The target was SU32_16140, a small UPF0434 family protein from Alphaproteobacteria. Its binding site combined a helical stretch rich in leucine and methionine with neighbouring loops that exposed both hydrophobic side chains and backbone.

Target sequence: MDEGEKAENVLLAGKMLQLLVCPLTKQSLKYDKERQELISLSARLAYPVRGGIPILLPSEARHLEEGDMAKKI

The binder was a nanobody, numbered here sequentially rather than by an antibody scheme, and it began as: EVQLVESGGGLVKPGGSLRLSCAASGRSISNYIMAWFRQAPGKEREFVSAINSFGRTVYADSVKGRFTISRDNAKNSLYLQMNSLRAEDTAVYYCAAIAVVYSYSGSGRGAYWGQGTLVTVSS

Structure prediction before any mutation:
Amino acid sequence: MDEGEKAENVLLAGKMLQLLVCPLTKQSLKYDKERQELISLSARLAYPVRGGIPILLPSEARHLEEGDMAKKI
Amino acid sequence: EVQLVESGGGLVKPGGSLRLSCAASGRSISNYIMAWFRQAPGKEREFVSAINSFGRTVYADSVKGRFTISRDNAKNSLYLQMNSLRAEDTAVYYCAAIAVVYSYSGSGRGAYWGQGTLVTVSS
Repeated sequence: MDEGEKAENVLLAGKMLQLLVCPLTKQSLKYDKERQELISLSARLAYPVRGGIPILLPSEARHLEEGDMAKKI
Repeated sequence: EVQLVESGGGLVKPGGSLRLSCAASGRSISNYIMAWFRQAPGKEREFVSAINSFGRTVYADSVKGRFTISRDNAKNSLYLQMNSLRAEDTAVYYCAAIAVVYSYSGSGRGAYWGQGTLVTVSS
């Protein structure tokens, strides 16, 4: 098995997305494929996905704004 | 680097049970999502089950209620208990360790895969 798979190809395409949790709240994350982000509504953070790998570090996360919260419906 | 080695496959009659093991080396699997996949001849590899660092599990619908995934971080190992086996469970089963970063590492791979262990369910 020579080829590695990026986390996007394995984690983000199916049921395994349910296993991605916010490190601060332990609640599930929502995947924003266009922005390549994993959204924690309760922490008001968007964690980056870089090269298909979730970066679940609060220090790397974007802070959600009011528009982000309203437009995710 | 993570190396994964599966074991426990074999020939079993329908209705029987097997327990698969996956031994990891190189790094602790504590911070990885661990998963089982399988590939039957002529088919695409399919998801079987996964377990995260906190013990939360998910299962493919086809195996839910029959298979149980577990991990033992102290032994750096992943397990799959397979009960009520059916002919359609015949496949090569692969262990995977899937990266989720919560500390900076610079790792290049999103997933590591084992070589597989063959499970044959036949009369």

At the outset, the binder's framework and CDR2 covered target Lys15, Met16 and Leu19, while CDR3 ran alongside target Pro54 to Leu57. Every structure and outcome here came from computing and comparing predicted complexes, not from measurement. All replacements were in the binder, and each variant was built on and judged against the incumbent, the best design so far.

The first variant was N52L+R56W+S103L. In CDR2, Asn52 and Arg56 lay against target Leu19, with Asn52 also hydrogen bonding to its backbone, while Ser103 in CDR3 grazed target Leu57. The binder bearing these replacements was predicted to stick far worse than the incumbent, and no reliable pose emerged. Leucine's side chain cannot make the asparagine's hydrogen bond, which may have been part of the cost.

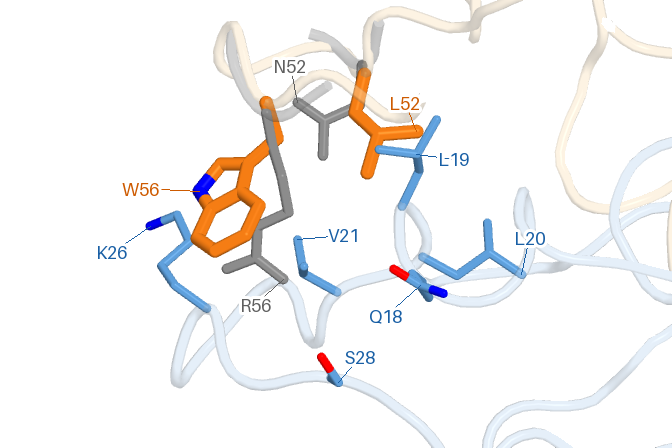
R56W and N52L laid onto the earlier pose, with old side chains gray, new ones orange and target residues, including Leu19 and Val21, blue. Dashes in these pictures mark polar contacts in a single prediction; the text follows the consensus of the predictions, so the two can differ.

In F54D+V101G+R109G, Phe54 had rested on target Val21, and Arg109 had brushed target Gly4 and Ile53. Val101 had paired its backbone with target Pro54 and Leu56 while touching Ile55 and Leu57. Predicted binding went down, and the variant could not be placed with confidence. Removing two hydrophobic side chains and loosening the paired backbone with glycine were plausible causes.

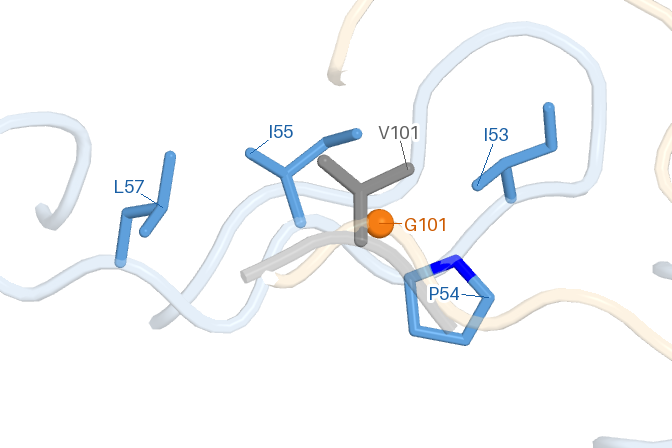
V101G beside target Pro54, Ile55 and Leu57.

I33V shortened a CDR1 residue that touched target Leu19. One would expect this variant to bind more tightly, and it became the incumbent. Val33 met target Leu11 instead, while binder Ile98 lost contact with target Met16. The smaller side chain may have let the helix settle differently, though the contacts alone did not explain the gain.

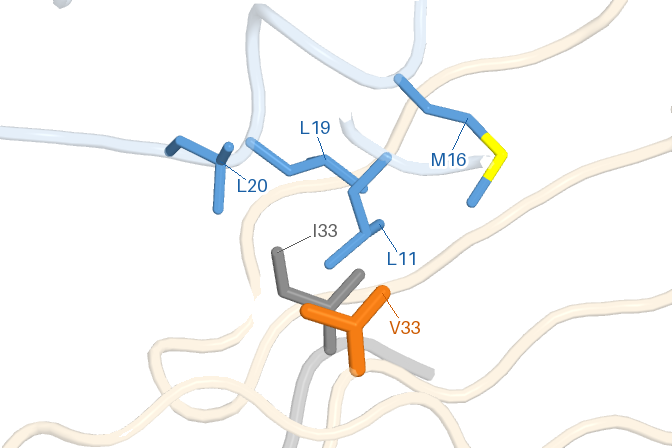
I33V among target Leu11, Met16, Leu19 and Leu20.

N52L+Y102M+Y104V altered the asparagine bonded to target Leu19 and two CDR3 tyrosines. Tyr102 had lain against target Pro23 and Leu56, and Tyr104 against target Leu57, with a hydrogen bond to Ser59. Computed binding deteriorated sharply, leaving no trustworthy pose. The loss of two rings and two hydrogen-bonding side chains probably mattered, but their shares could not be separated.

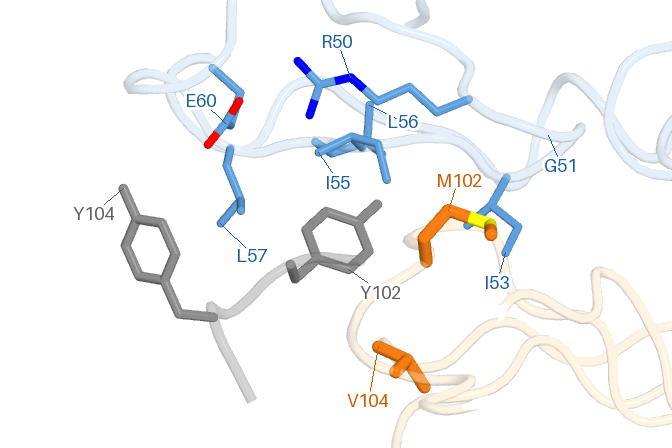
Y102M and Y104V laid onto the earlier pose, near target Leu56, Leu57 and Glu60.

Next came V33L+V100L+V101G. Val33 had touched target Leu11, Val100 had sat among target Leu20, Pro54 and Leu56, and Val101 had supplied the backbone pairing. This binder was predicted to stick less well than the incumbent. Leu33 reached target Met16 and Leu19, and Leu100 kept the same partners, but Gly101 retained only the bond to target Pro54. Both binder Tyr102 and Tyr104 lost contacts, suggesting that a more flexible loop held them less securely.

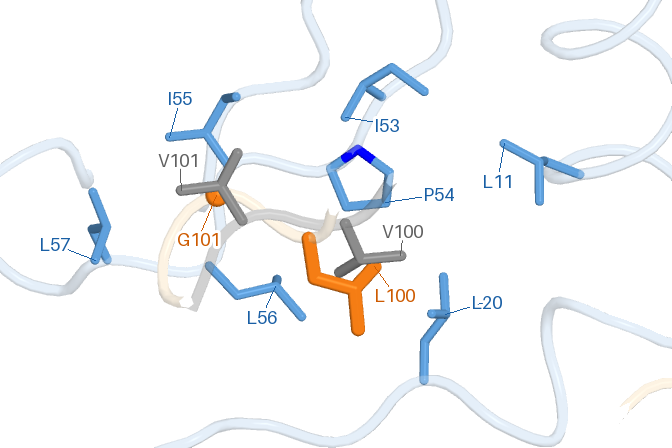
V101G and V100L with target Leu20 and Ile53 through Leu57.

I98F+S103D+R109K lay wholly in CDR3. Ile98 had contacted target Val10 and Leu11, whereas Ser103 and Arg109 only skimmed target Leu57 and Ile53, respectively. Modelled binding went up, and all three replacements were carried forward. Phe98 spanned target Ala7, Val10, Leu11 and Met16, while the other two remained peripheral. Binder Phe47 gained target Lys15, and binder Val100 let go of target Leu20. A broad ring covering the helix's hydrophobic face was the likeliest explanation, although it was never tested alone.

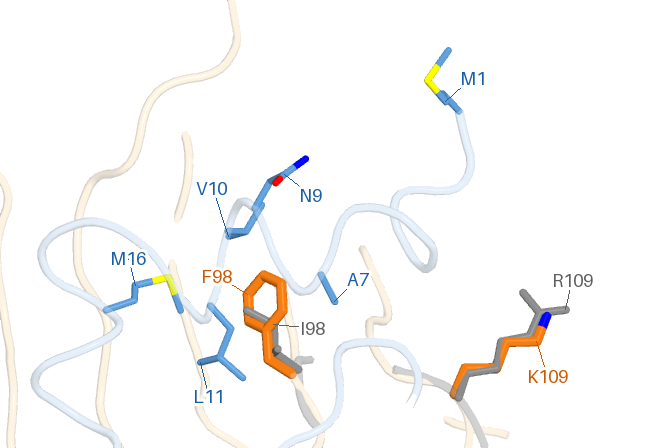
I98F and R109K, with target Ala7, Val10, Leu11 and Met16.

F54Y+Y102N+Y104W changed three aromatic residues. Phe54 had touched target Val21 and Lys26, Tyr102 target Leu56, and Tyr104 target Leu57 and Ser59. One would expect this variant to bind more weakly than the incumbent. Tyr54 preserved its position's contacts, but Asn102 scarcely reached the target and Trp104 found no stable partner. Binder Lys64 also sat near the similarly charged target Lys15. The weakened CDR3 contacts seemed the main liability.

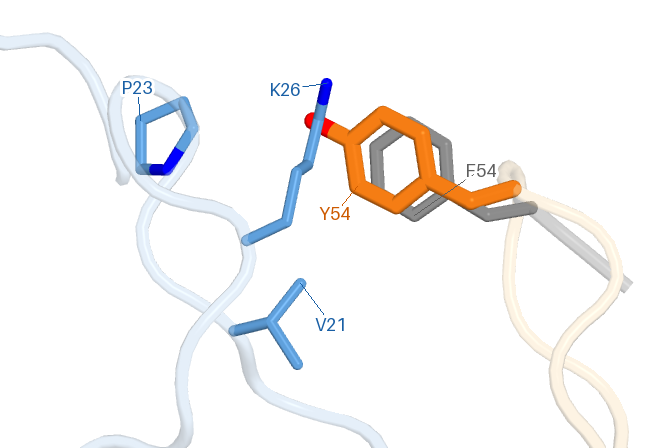
F54Y beside target Val21, Pro23 and Lys26.

G110P replaced a CDR3 glycine that grazed target Ala7 and Ile53. Predicted binding held about steady, so the incumbent stayed. Proline rested more fully on target Ile53, but that added contact apparently counted for little by itself.

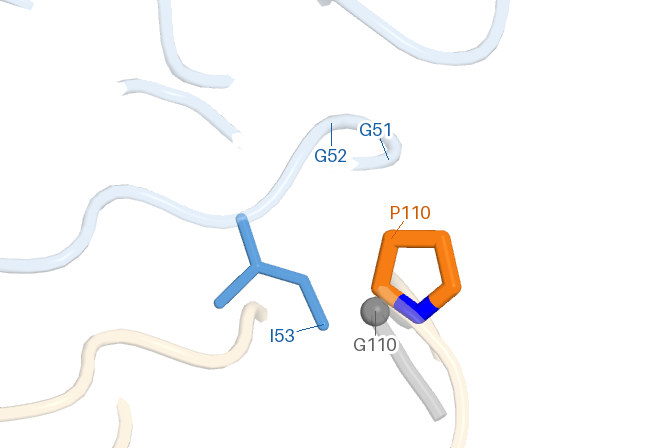
G110P near target Gly51, Gly52 and Ile53.

In A50V+Y102W+K109F, Ala50 had sat against target Met16, Tyr102 against target Leu56, and Lys109 just within reach of target Ile53. The resulting binder was predicted to stick far worse, and its pose was uncertain. All three replacements added bulk, so crowding was a reasonable but unconfirmed explanation.

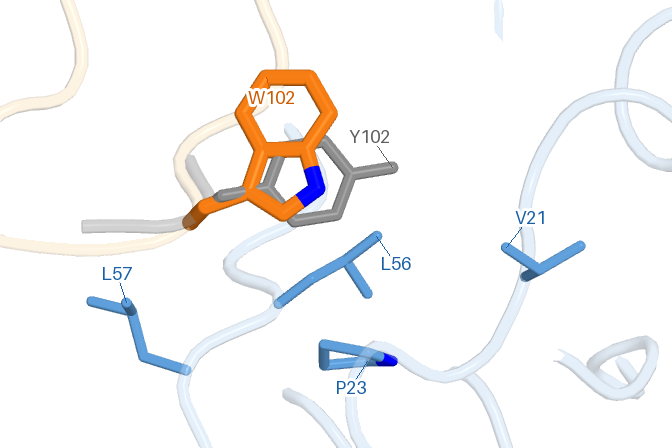
Y102W with target Val21, Pro23, Leu56 and Leu57.

S53R+F54Y+G110P combined a change at Ser53, which had no lasting target contact, with two replacements seen before. Phe54 had lain on target Val21 and Lys26, and Gly110 had brushed target Ala7 and Ile53. Computed binding went up, making this the incumbent. Arg53 made no steady contact, Tyr54 kept the same partners, and Pro110 settled against both Ala7 and Ile53. Binder Tyr104 also gained a hydrogen bond to target Glu60. Since proline alone had been neutral, the combination may have subtly reseated the loops.

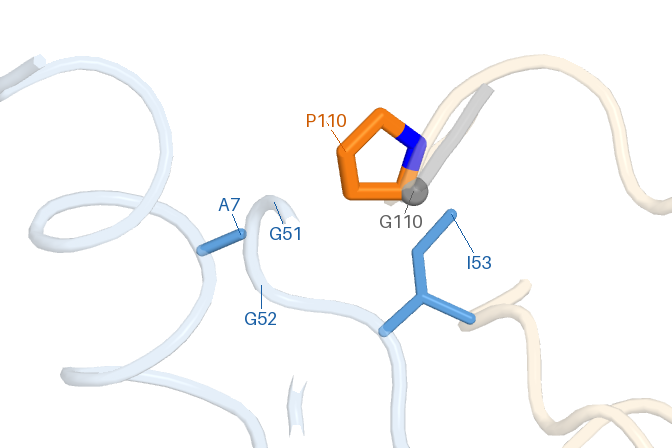
G110P with target Ala7 and Gly51 through Ile53.

P110A then removed the ring that touched target Ala7 and Ile53. One would expect this variant to bind about as tightly as the incumbent, which was retained. Alanine still reached target Ile53, implying that neither proline's rigidity nor its contact with Ala7 was essential.

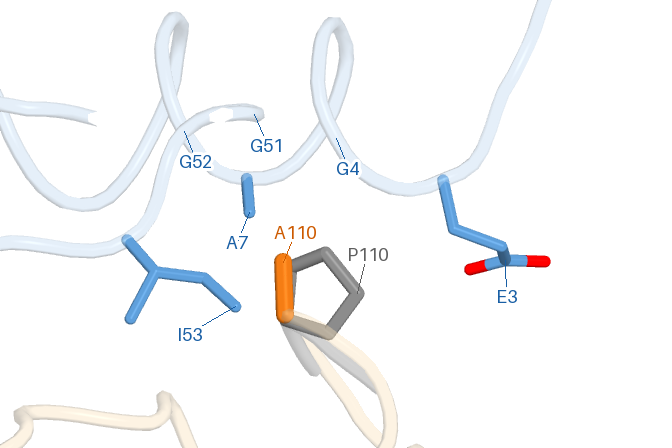
P110A near target Gly4, Ala7 and Ile53.

F98V+V100Y+V101I reworked the start of CDR3. Phe98 had covered target Val10, Leu11 and Met16, while the two valines lined target Pro54 to Leu57. Modelled binding deteriorated greatly, and no dependable pose was found. Shrinking residue 98 may have uncovered the helix, while larger residues at 100 and 101 could have obstructed the close approach that backbone pairing requires.

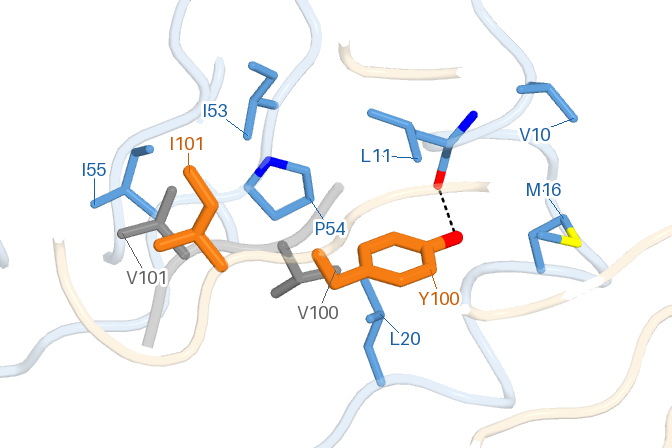
V101I and V100Y among target Leu20, Ile53, Pro54 and Ile55.

In R56Y+V58L+Y102H, Arg56 had by now been hydrogen bonding to the backbone of target Lys26. Val58 had touched target Lys15, Gln18 and Leu19, and Tyr102 target Leu56. This binder was predicted to stick far worse than the incumbent. Tyr56 lay on target Val21 without the hydrogen bond, Leu58 traded target Gln18 for Met16, and His102 still met target Leu56. Binder Phe37 lost target Met16, and binder Tyr59 lost its backbone bond to target Lys15, suggesting a disturbed fit along the helix.

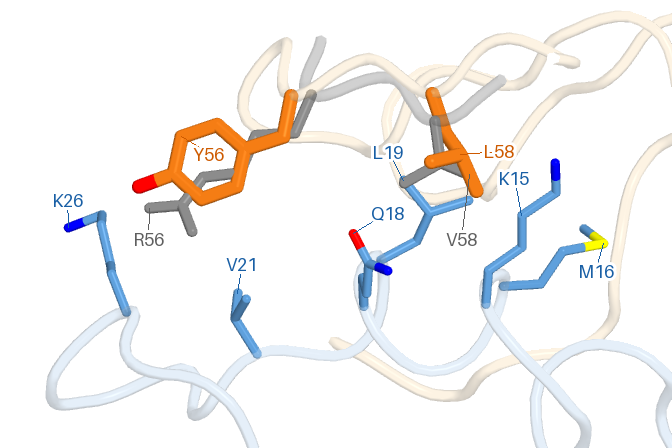
V58L and R56Y with target Lys15, Met16, Leu19, Val21 and Lys26.

A99V+Y102I+Y104F involved Ala99, which touched target Ile53, and Tyr102, which touched target Leu56. Tyr104 had rested on target Leu57 and Glu60 and hydrogen bonded to Ser59 and Glu60. Predicted binding went down steeply. Val99 kept its neighbour, but Ile102 only grazed target Leu57, Phe104 had no persistent contact, and binder Tyr59 again lost its bond to target Lys15. Phenylalanine lacks tyrosine's hydroxyl, which may have anchored the ring at 104.

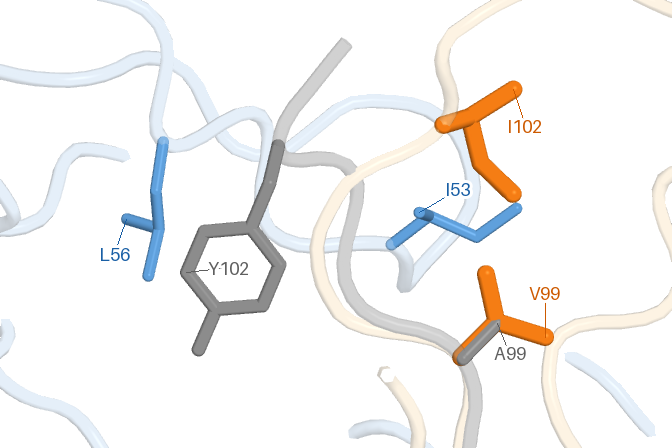
A99V and Y102I beside target Ile53 and Leu56.

With Y59M+Y102L+D103T, the affected contacts were Tyr59's backbone bond to target Lys15, Tyr102's packing against target Leu56, and Asp103's light touch on target Leu57. One would expect this variant to bind much more weakly. Yet the new residues kept all of those contacts, so the contacts did not explain the loss.

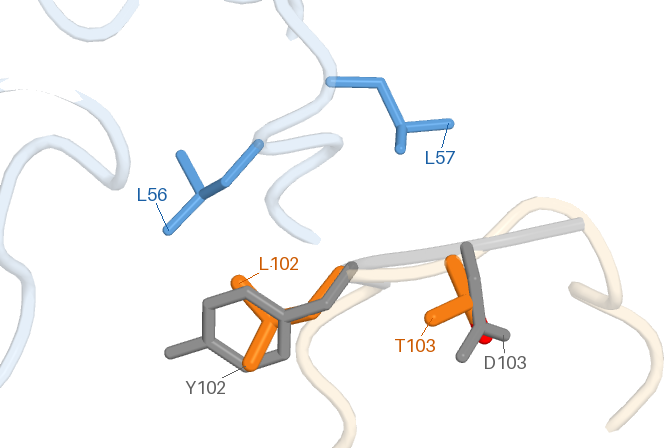
Y102L and D103T beside target Leu56 and Leu57.

In A50S+Y102V+D103E, Ala50 had touched target Met16, Tyr102 had touched target Leu56, and Asp103 had skimmed target Leu57. Computed binding deteriorated relative to the incumbent. Ser50 and Glu103 kept their predecessors' contacts, but Val102 only just reached target Leu56 and Leu57. Valine's short reach, or a polar hydroxyl beside methionine, could have been responsible.

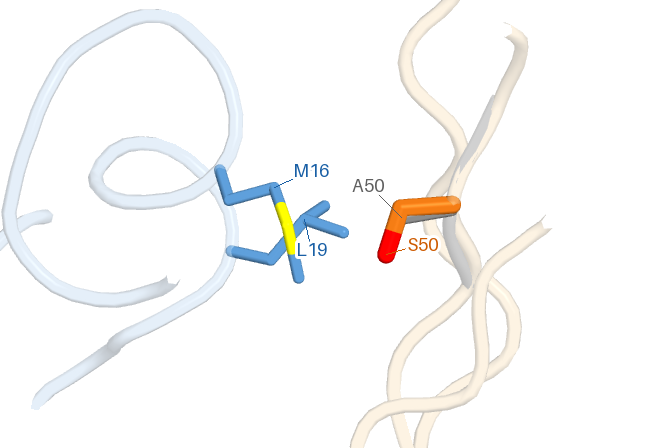
A50S near target Met16 and Leu19.

Y54L+V58H+V100L spanned CDR2 and CDR3. Tyr54 had contacted target Val21 and Lys26, Val58 target Lys15, Gln18 and Leu19, and Val100 target Pro54 and Leu56. This binder was predicted to stick far worse than the incumbent. Leu54 lost target Val21, and Leu100 exchanged target Leu56 for Leu20. His58 formed a hydrogen bond to target Gln18, but target Lys15 lost both its bond to binder Tyr59 and its salt bridge to binder Asp61. The new polar contact apparently could not repay the disruption around it.

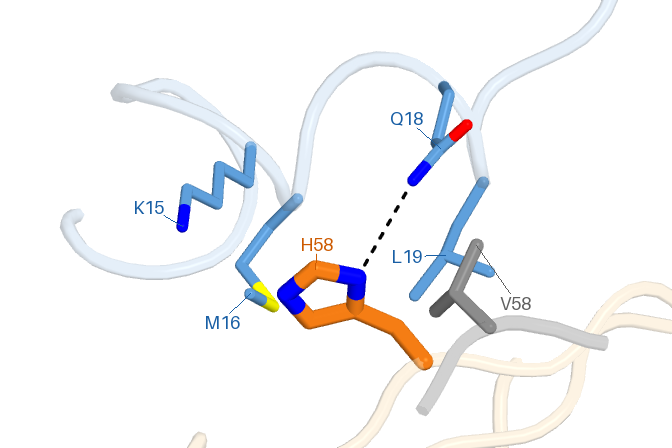
V58H among target Lys15, Met16, Gln18 and Leu19.

The best design overall therefore carried I33V+S53R+F54Y+I98F+S103D+R109K+G110P and was predicted to bind far better than the starting nanobody, with a confidently modelled interface.

Final sequence: EVQLVESGGGLVKPGGSLRLSCAASGRSISNYVMAWFRQAPGKEREFVSAINRYGRTVYADSVKGRFTISRDNAKNSLYLQMNSLRAEDTAVYYCAAFAVVYDYSGSGKPAYWGQGTLVTVSS

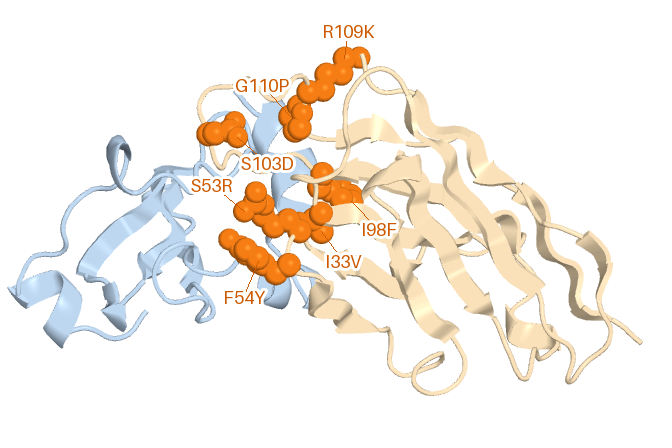
The final complex, with the target pale blue, the binder pale orange and side chains that differ from the start as orange spheres.

Taken together, the predictions favored closely fitted hydrophobic cover for target Val10, Leu11 and Met16: an aromatic ring at binder position 98, the framework's Phe37 and Phe47, and compact residues at Val33, Ala50 and Val58. Around that patch, they favored a ring at position 54 and polar links from binder Asn52 and Arg56 to the target backbone, and from binder Asp61 and the Tyr59 backbone to target Lys15. Along target Pro54 to Glu60, they favored binder valines at 100 and 101, with the backbone pairing intact, and tyrosines at 102 and 104, the latter supplying both packing and hydrogen bonds. Position 110 was tolerant of glycine, proline or alanine.

The changes to avoid, on these predictions, were extra bulk at binder positions 50, 58 or 100, leucine at 52, glycine at 101, and loss of Tyr102 or Tyr104. Every variant that replaced Tyr102 was predicted to bind more weakly, whatever took its place. Each of these warnings came from variants with several replacements, however, so they described recurring patterns rather than isolated effects.